Mutational analysis of a nanobody designed against a molybdopterin synthase sulfur carrier subunit

Target, from an Actinomycetes bacterium: MQQVQVHLFAGARATSSDVIEVSPGTLTSVLEQCIAKYPSLSQAIPQCAYLVNGLTCGDMEQEISAGSRVDVLPRFAGGA

Starting nanobody: QVQLQESGGGLVQPGGSLRLSCAASGSTSSRYIMGWYRQAPGKQREPVAISFPSGGEYYAEPVKGRFTISRDNAQNKVYLQMNSLKPEDTAVYYCWLLNLRGRVFSWGQGTQVTVSS

Predicted structure:
């Protein structure tokens, strides 16, 4: 039960759960696991911002602990 | 900036085989996620296969067991072996590359695959 919950918002996937559970690891590893589950994310992910436990994370090497929440958000939703 | 060059498309009979190749050039020394999408006439572009740097692979359900993705990390190339081709596989096939650390997604120009008798 020691997973990372990844919450996908607007523009990610309309036809599946907006929450993906993946194994802990670097932010890179977390995102790769998301792409493995939902391959269409490969195009969207570079355009997104990431929050780790509510804080902006730009470090792709940051370790994401079990039980963490990652939010994947449109980077420029309002200013597109 | 990474540039992608596809080759290997063409016209083939049902049941035939083709091997698509894609070479990445430019700033290419990193471990990339590489894969293939396709777009059939009148349809949205859809994922076909993905090769992850960790060695994991993804295949779309319609191609499982028939298509095999492989990569040459030394040359930053990715291949798609397509066996037992069906008319439904007719599409433009696009190579793509994702550098998560650099936040760069790149497409190739596409190569046409036509499966028709």
């Amino acid at each position: 039960m020691q997973q990372v919950q990844v919450h996908l918002f607007a523009g990610a996937r309309a036809t599946s759960s907006d929450v993906i559970e993946v194994s802990p690891g670097t932010l890179t590893s977390v995102l790769e696991q998301c792409i493995a589950k939902y391959p269409s994310l490969s195009q969207a992910i570079p355009q997104c911002a990431y929050l780790v436990n509510g804080l902006t994370c730009g470090d792709m090497e940051q370790e994401i602990s079990a039980g963490s929440r990652v939010d994947v958000l449109p980077r420029f939703a309002g200013g597109a | 900036q990474v540039q992608l060059q596809e080759s290997g498309g063409g016209l083939v009979q049902p049941g035939g085989s083709l091997r698509l190749s894609c070479a990445a050039s430019g700033s290419t020394s990193s471990r990339y996620i590489m894969g293939w999408y396709r777009q059939a006439p009148g349809k949205q572009r859809e994922p076909v296969a993905i090769s992850f740097p960790s060695g994991g692979e993804y295949y779309a359900e319609p191609v499982k067991g028939r298509f095999t993705i492989s990569r040459d990390n030394a040359q930053n190339k990715v291949y798609l072996q397509m066996n037992s081709l069906k008319p439904e596989d007719t599409a433009v096939y696009y190579c793509w590359l994702l550098n998560l650390r650099g936040r760069v997604f790149s497409w190739g120009q596409g190569t046409q695959v036509t499966v028709s008798s």

The target site is largely helical, running from Thr28 to Pro46, and also includes Cys48, Met60, Glu61 and Arg75. All structures and outcomes here come from computation, and none from experiment. Numbering is sequential along each chain and follows no antibody scheme. Each mutant is compared with the parent sequence, the best nanobody up to that point.

Phenylalanine in place of Ile33 (CDR1), with leucine in place of Phe105 (CDR3), gives a poorer predicted binder. In the parent, Ile33 rests against target Glu32, and Phe105 against target Ser42 and Gln43. The mutant cannot be placed reliably, so its contacts are unknown.

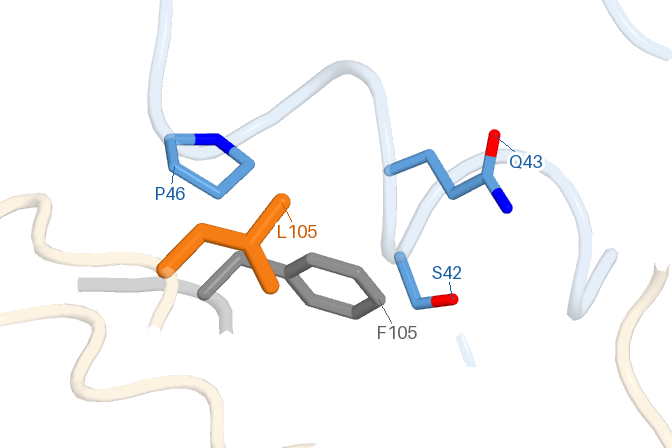
Leucine in place of Phe105, with target Ser42, Gln43 and Pro46; in close-ups the old side chain is gray, the new one orange and the target blue. Each close-up shows one of several predicted models, with close polar atoms joined by dashes; a bond that most other predictions lack is treated as absent in the text.

Histidine in place of Phe105, on its own, also ranks lower and leaves the binding mode uncertain. Histidine keeps a flat ring but is smaller and more polar, which suggests that the surface at target Ser42 and Gln43 prefers a broad nonpolar cover.

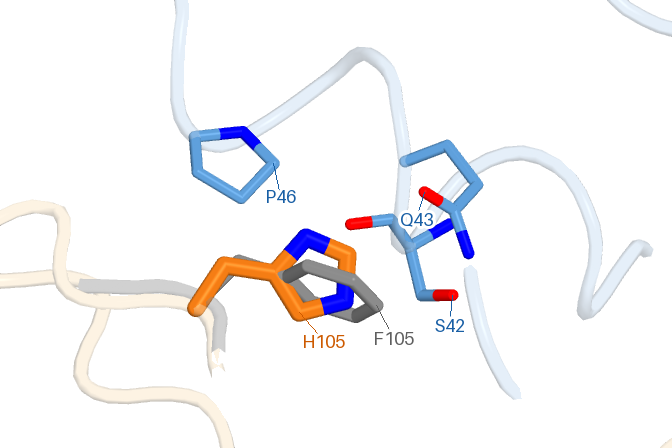
Histidine in place of Phe105, with target Ser42, Gln43 and Pro46.

With glycine in place of Tyr58 (CDR2) and arginine in place of Phe105, the predicted effect is negative. The mutant gives up the rings that lie against target Pro39 and the Ser42–Gln43 patch, and has no dependable placement. Either loss could be responsible.

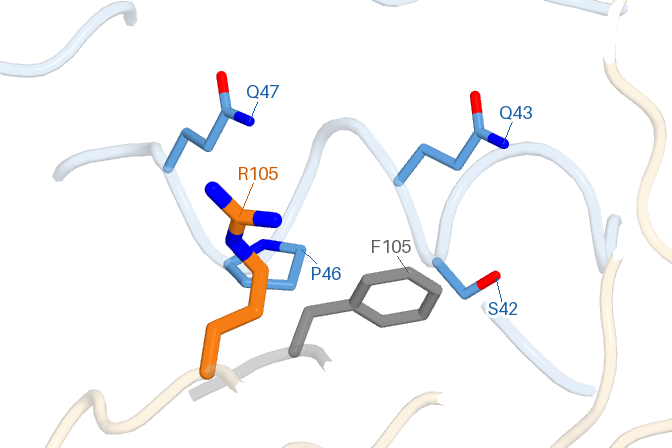
Arginine in place of Phe105, with target Ser42, Gln43, Pro46 and Gln47.

Glutamate in place of Val104 (CDR3) is predicted to stabilize the complex and enters the parent sequence. Both side chains only graze target Pro46, and the hydrogen bond from framework Tyr37 to the backbone of target Pro39 disappears. The contacts do not explain the gain.

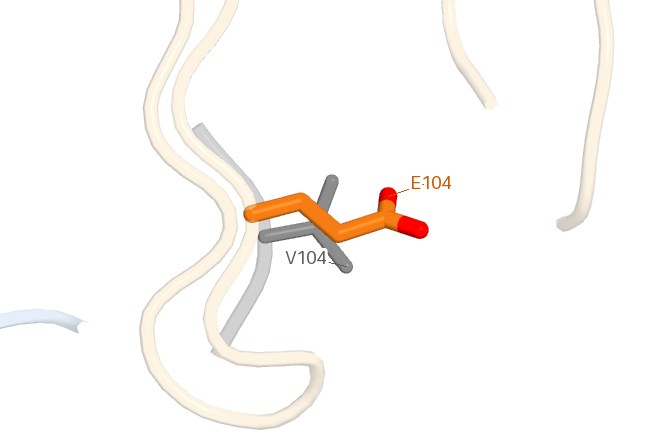
Glutamate in place of Val104, with no target residue near enough to be drawn.

Leucine in place of Ile33 ranks lower. It keeps the contact with target Glu32 and also reaches target Ile35, so touching more of the helix is not sufficient, and the cause of the decline is unclear.

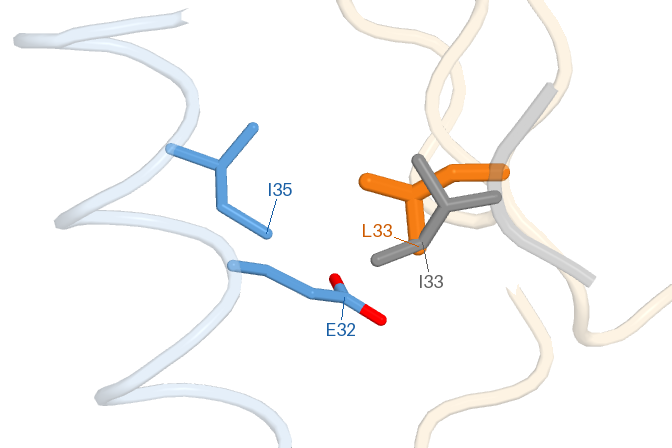
Leucine in place of Ile33, with target Glu32 and Ile35.

Arginine in place of Ile33, combined with isoleucine in place of Tyr58, is predicted to be severely damaging. Arginine could in principle pair with target Glu32, but no reliable arrangement emerges. A charge near target Ile35, or loss of the ring over target Pro39, may be the cause.

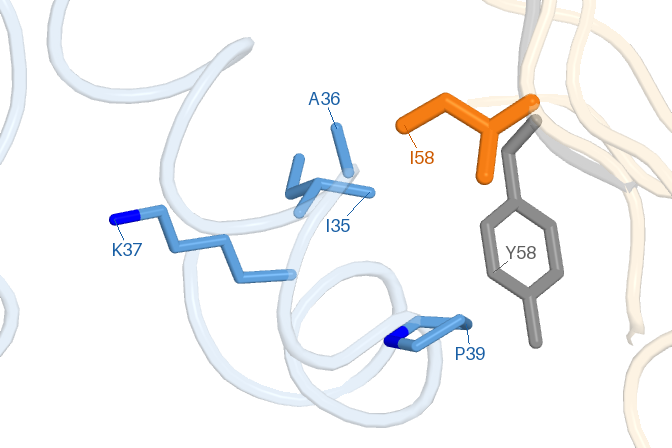
Isoleucine in place of Tyr58, overlaid on the parent's pose, with target Ile35, Ala36, Lys37 and Pro39.

The mutant with isoleucine in place of Ser54 (CDR2) and phenylalanine in place of Leu98 (CDR3) is a far poorer predicted binder, with an unresolved interface. Isoleucine cannot make serine's hydrogen bond to target Glu32, and phenylalanine may be too bulky where leucine fits against target Ser42 and Pro46.

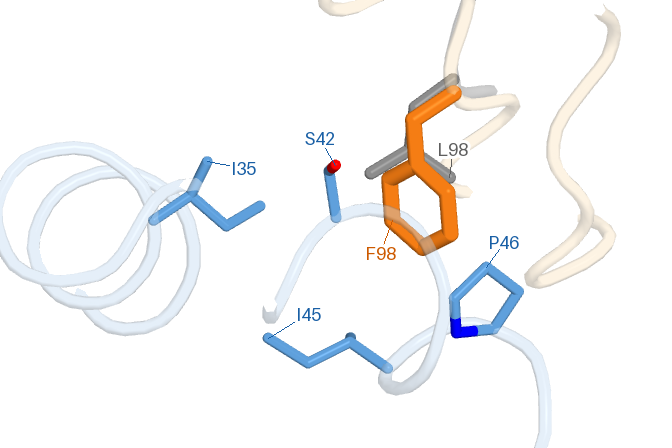
Phenylalanine in place of Leu98, overlaid on the parent's pose, with target Ile35, Ser42, Ile45 and Pro46.

Threonine in place of both Ile50 (CDR2) and Arg101 (CDR3) is predicted to destabilize the complex greatly. Ile50 offers nonpolar surface to target Pro39. Arg101 only brushes target Met60 in this parent, although it pairs with target Glu61 in the starting design. The mutant's position is uncertain, and the two effects cannot be separated.

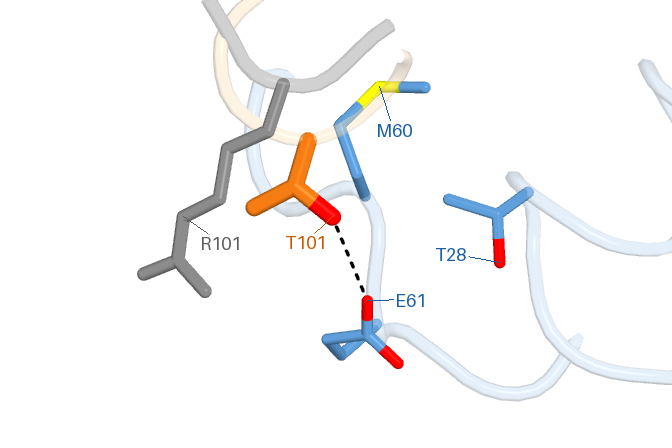
Threonine in place of Arg101, with target Thr28, Met60 and Glu61.

For threonine in place of Phe52 (CDR2) with tyrosine in place of Trp96 (CDR3), the predicted effect is strongly negative. Phe52 spans target Glu32, Ile35 and Ala36, while Trp96 lies against target Ser42. Both replacements are smaller and may leave gaps, though the model is too uncertain to show this.

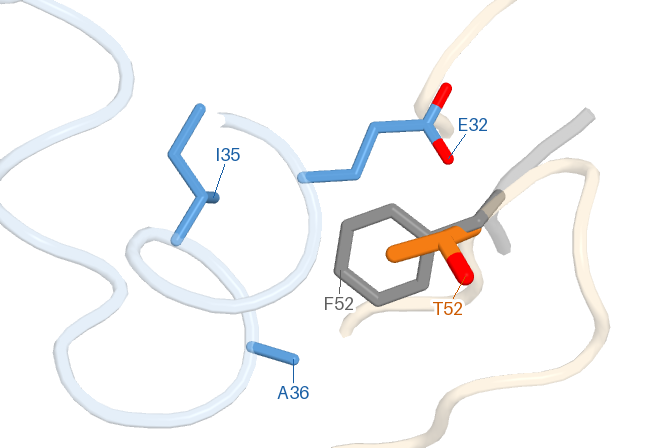
Threonine in place of Phe52, with target Glu32, Ile35 and Ala36.

Serine in place of Gly56 (CDR2) ranks lower. Neither residue contacts the target consistently, yet the nanobody's Leu100 loses touch with the target's Leu31. The effect is presumably indirect, perhaps because the loop needs backbone angles that glycine adopts most easily.

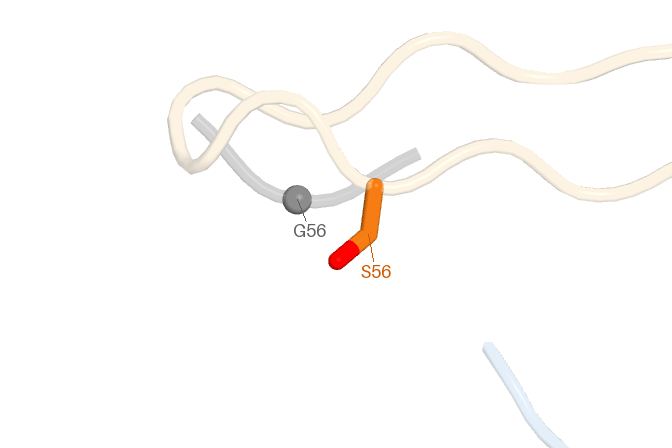
Serine in place of Gly56, with no target residue near enough to be drawn.

Threonine in place of Ile33, together with glycine in place of Phe105, makes a much poorer predicted binder that cannot be positioned with confidence. Nonpolar bulk is removed opposite target Glu32 and opposite target Ser42 and Gln43, plausibly loosening both regions at once.

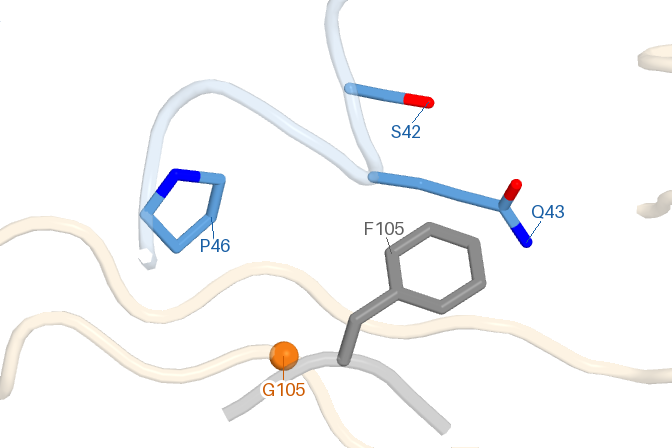
Glycine in place of Phe105, with target Ser42, Gln43 and Pro46.

Histidine in place of both Ser54 and Phe105 is predicted to be damaging. His54 loses the hydrogen bond to target Glu32 and hardly reaches that residue, while His105 keeps target Gln43 but not Ser42. Nanobody Arg103 also leaves target Pro46. A hydrogen bond gained between nanobody Tyr37 and target Ser42 apparently does not compensate.

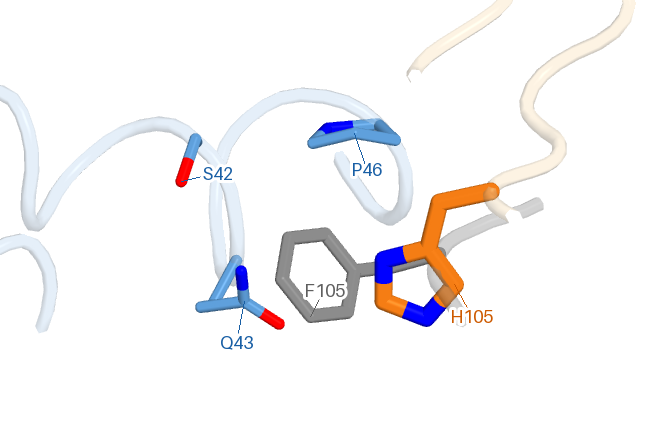
Histidine in place of Phe105, with target Ser42, Gln43 and Pro46.

Leucine in place of both Arg31 and Ile33 (CDR1) is predicted to be advantageous, and both mutations join the parent sequence. Arg31 has only a glancing contact with target Glu61, whereas the leucine settles against target Met60, a natural nonpolar partner. At position 33, contact moves from target Glu32 to Ile35. Elsewhere, Ser54 adds a backbone hydrogen bond to target Glu32, Tyr58 reaches target Ala36, and Leu98 reaches target Ile45. Leu100 loses target Leu31, and Arg103 loses a hydrogen bond to the backbone of target Pro46. Since Leu33 alone ranks lower in the same parent, the gain depends on the mutation at 31, by itself or in combination.

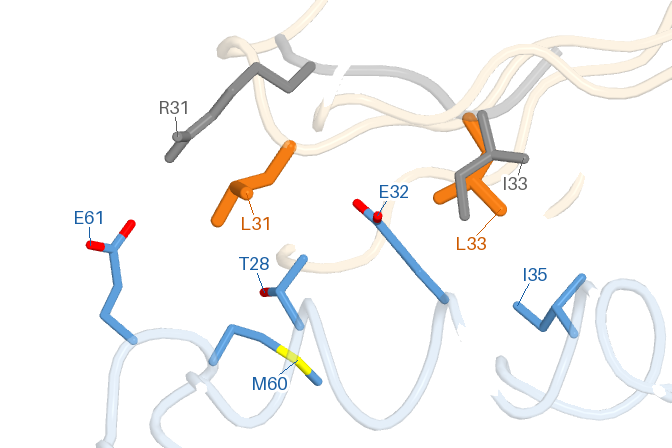
Leucine in place of Arg31 and Ile33, with target Thr28, Glu32, Ile35, Met60 and Glu61.

Arginine in place of Ser54, with leucine in place of Arg103 (CDR3), ranks lower. Arg54 trades serine's hydrogen bonds with target Glu32 for a salt bridge to it and hydrogen bonds to target Thr26 and Thr28. Leu103 touches target Pro46, Tyr50 and Met60 and removes a positive charge near target Arg75, but forfeits the hydrogen bond to the backbone of target Cys48. Nanobody Tyr37 and Leu100 gain contacts, while Tyr58 slips off target Ala36 and Leu98 off target Ile45. The attractive new pairings may therefore come at the expense of overall fit.

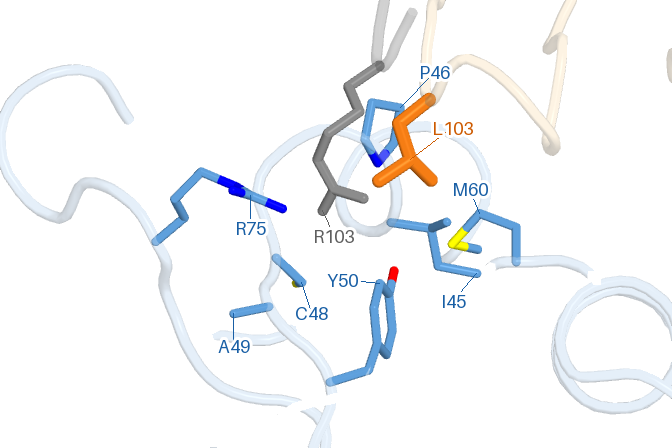
Leucine in place of Arg103, with target Pro46, Cys48, Tyr50, Met60 and Arg75 among the residues drawn.

Phenylalanine in place of Leu33 and tryptophan in place of Tyr58 yield a better predicted binder, which becomes the parent sequence. Phe33 covers target Glu32 as well as Ile35. Trp58 still lies over target Ala36 and Pro39 and adds a hydrogen bond to the Ala36 backbone, as suits a broad ring with an NH donor. Nanobody Pro53 gains target Thr28, while Phe52 gives up target Ile35. Neither mutation is isolated, and Phe33 also appears in the lower-ranking mutant with Leu105, so its value may depend on context.

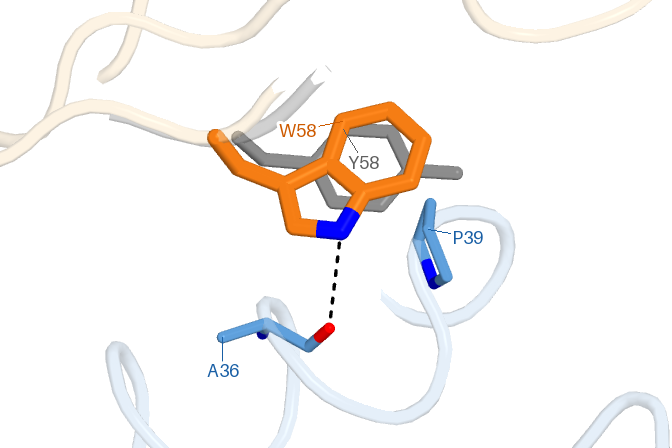
Tryptophan in place of Tyr58, with target Ala36 and Pro39.

Arginine in place of the nanobody's Leu31, with glutamine in place of Leu98, ranks far lower and has no trustworthy binding mode. Polar side chains replace the leucines that meet target Met60 and target Ser42, Ile45 and Pro46, consistent with a need for nonpolar contact at one or both places.

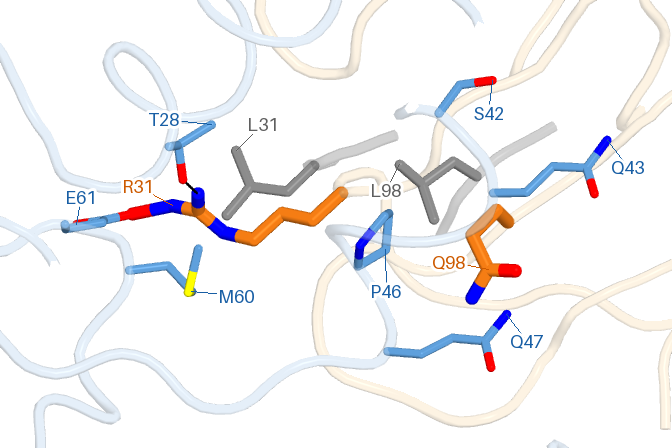
Glutamine in place of Leu98 and arginine in place of Leu31, with target Ser42, Pro46, Met60 and Glu61 among the residues drawn.

The best design carries leucine in place of Arg31, phenylalanine in place of Ile33, tryptophan in place of Tyr58 and glutamate in place of Val104. It ranks far higher than the starting nanobody, and its interface is predicted with confidence.

Final nanobody: QVQLQESGGGLVQPGGSLRLSCAASGSTSSLYFMGWYRQAPGKQREPVAISFPSGGEWYAEPVKGRFTISRDNAQNKVYLQMNSLKPEDTAVYYCWLLNLRGREFSWGQGTQVTVSS

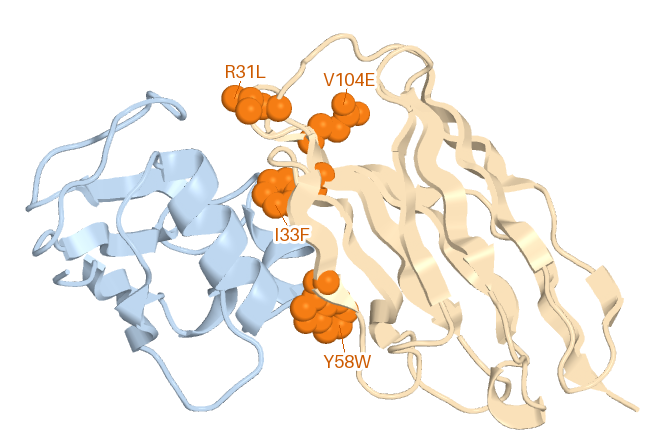
The whole final complex, with the target pale blue, the nanobody pale orange and the side chains that differ from the start as orange spheres.

The predictions favor a binder that covers this site with nonpolar and aromatic side chains. Phe33, Phe52 and Trp58 lie along target Glu32, Ile35 and Ala36, while Pro47, Ile50 and Trp58 surround target Pro39. Trp96, Leu98, Phe105 and Trp107 cover the target's Ser42–Pro46 stretch, and the nanobody's Leu31 and Leu100 meet target Met60. Polar contacts complete the interface: a small Ser54 bonded to target Glu32, Tyr37 to target Gln43, Arg101 to target Glu61, and Arg103 to the backbone of target Cys48. Glutamate at 104 and glycine at 56 are also favored, although neither makes substantial contact.

The predictions disfavor every replacement tried for Phe105, as well as mutants that shrink the aromatic residues at 52, 58 and 96, enlarge Ser54, put polar residues at 33 or 50, or make Leu98 bulkier or polar. Most of these mutations come in pairs, so the individual preferences remain inferences. An added contact or salt bridge is no guarantee of better predicted binding, particularly when established contacts are lost with it.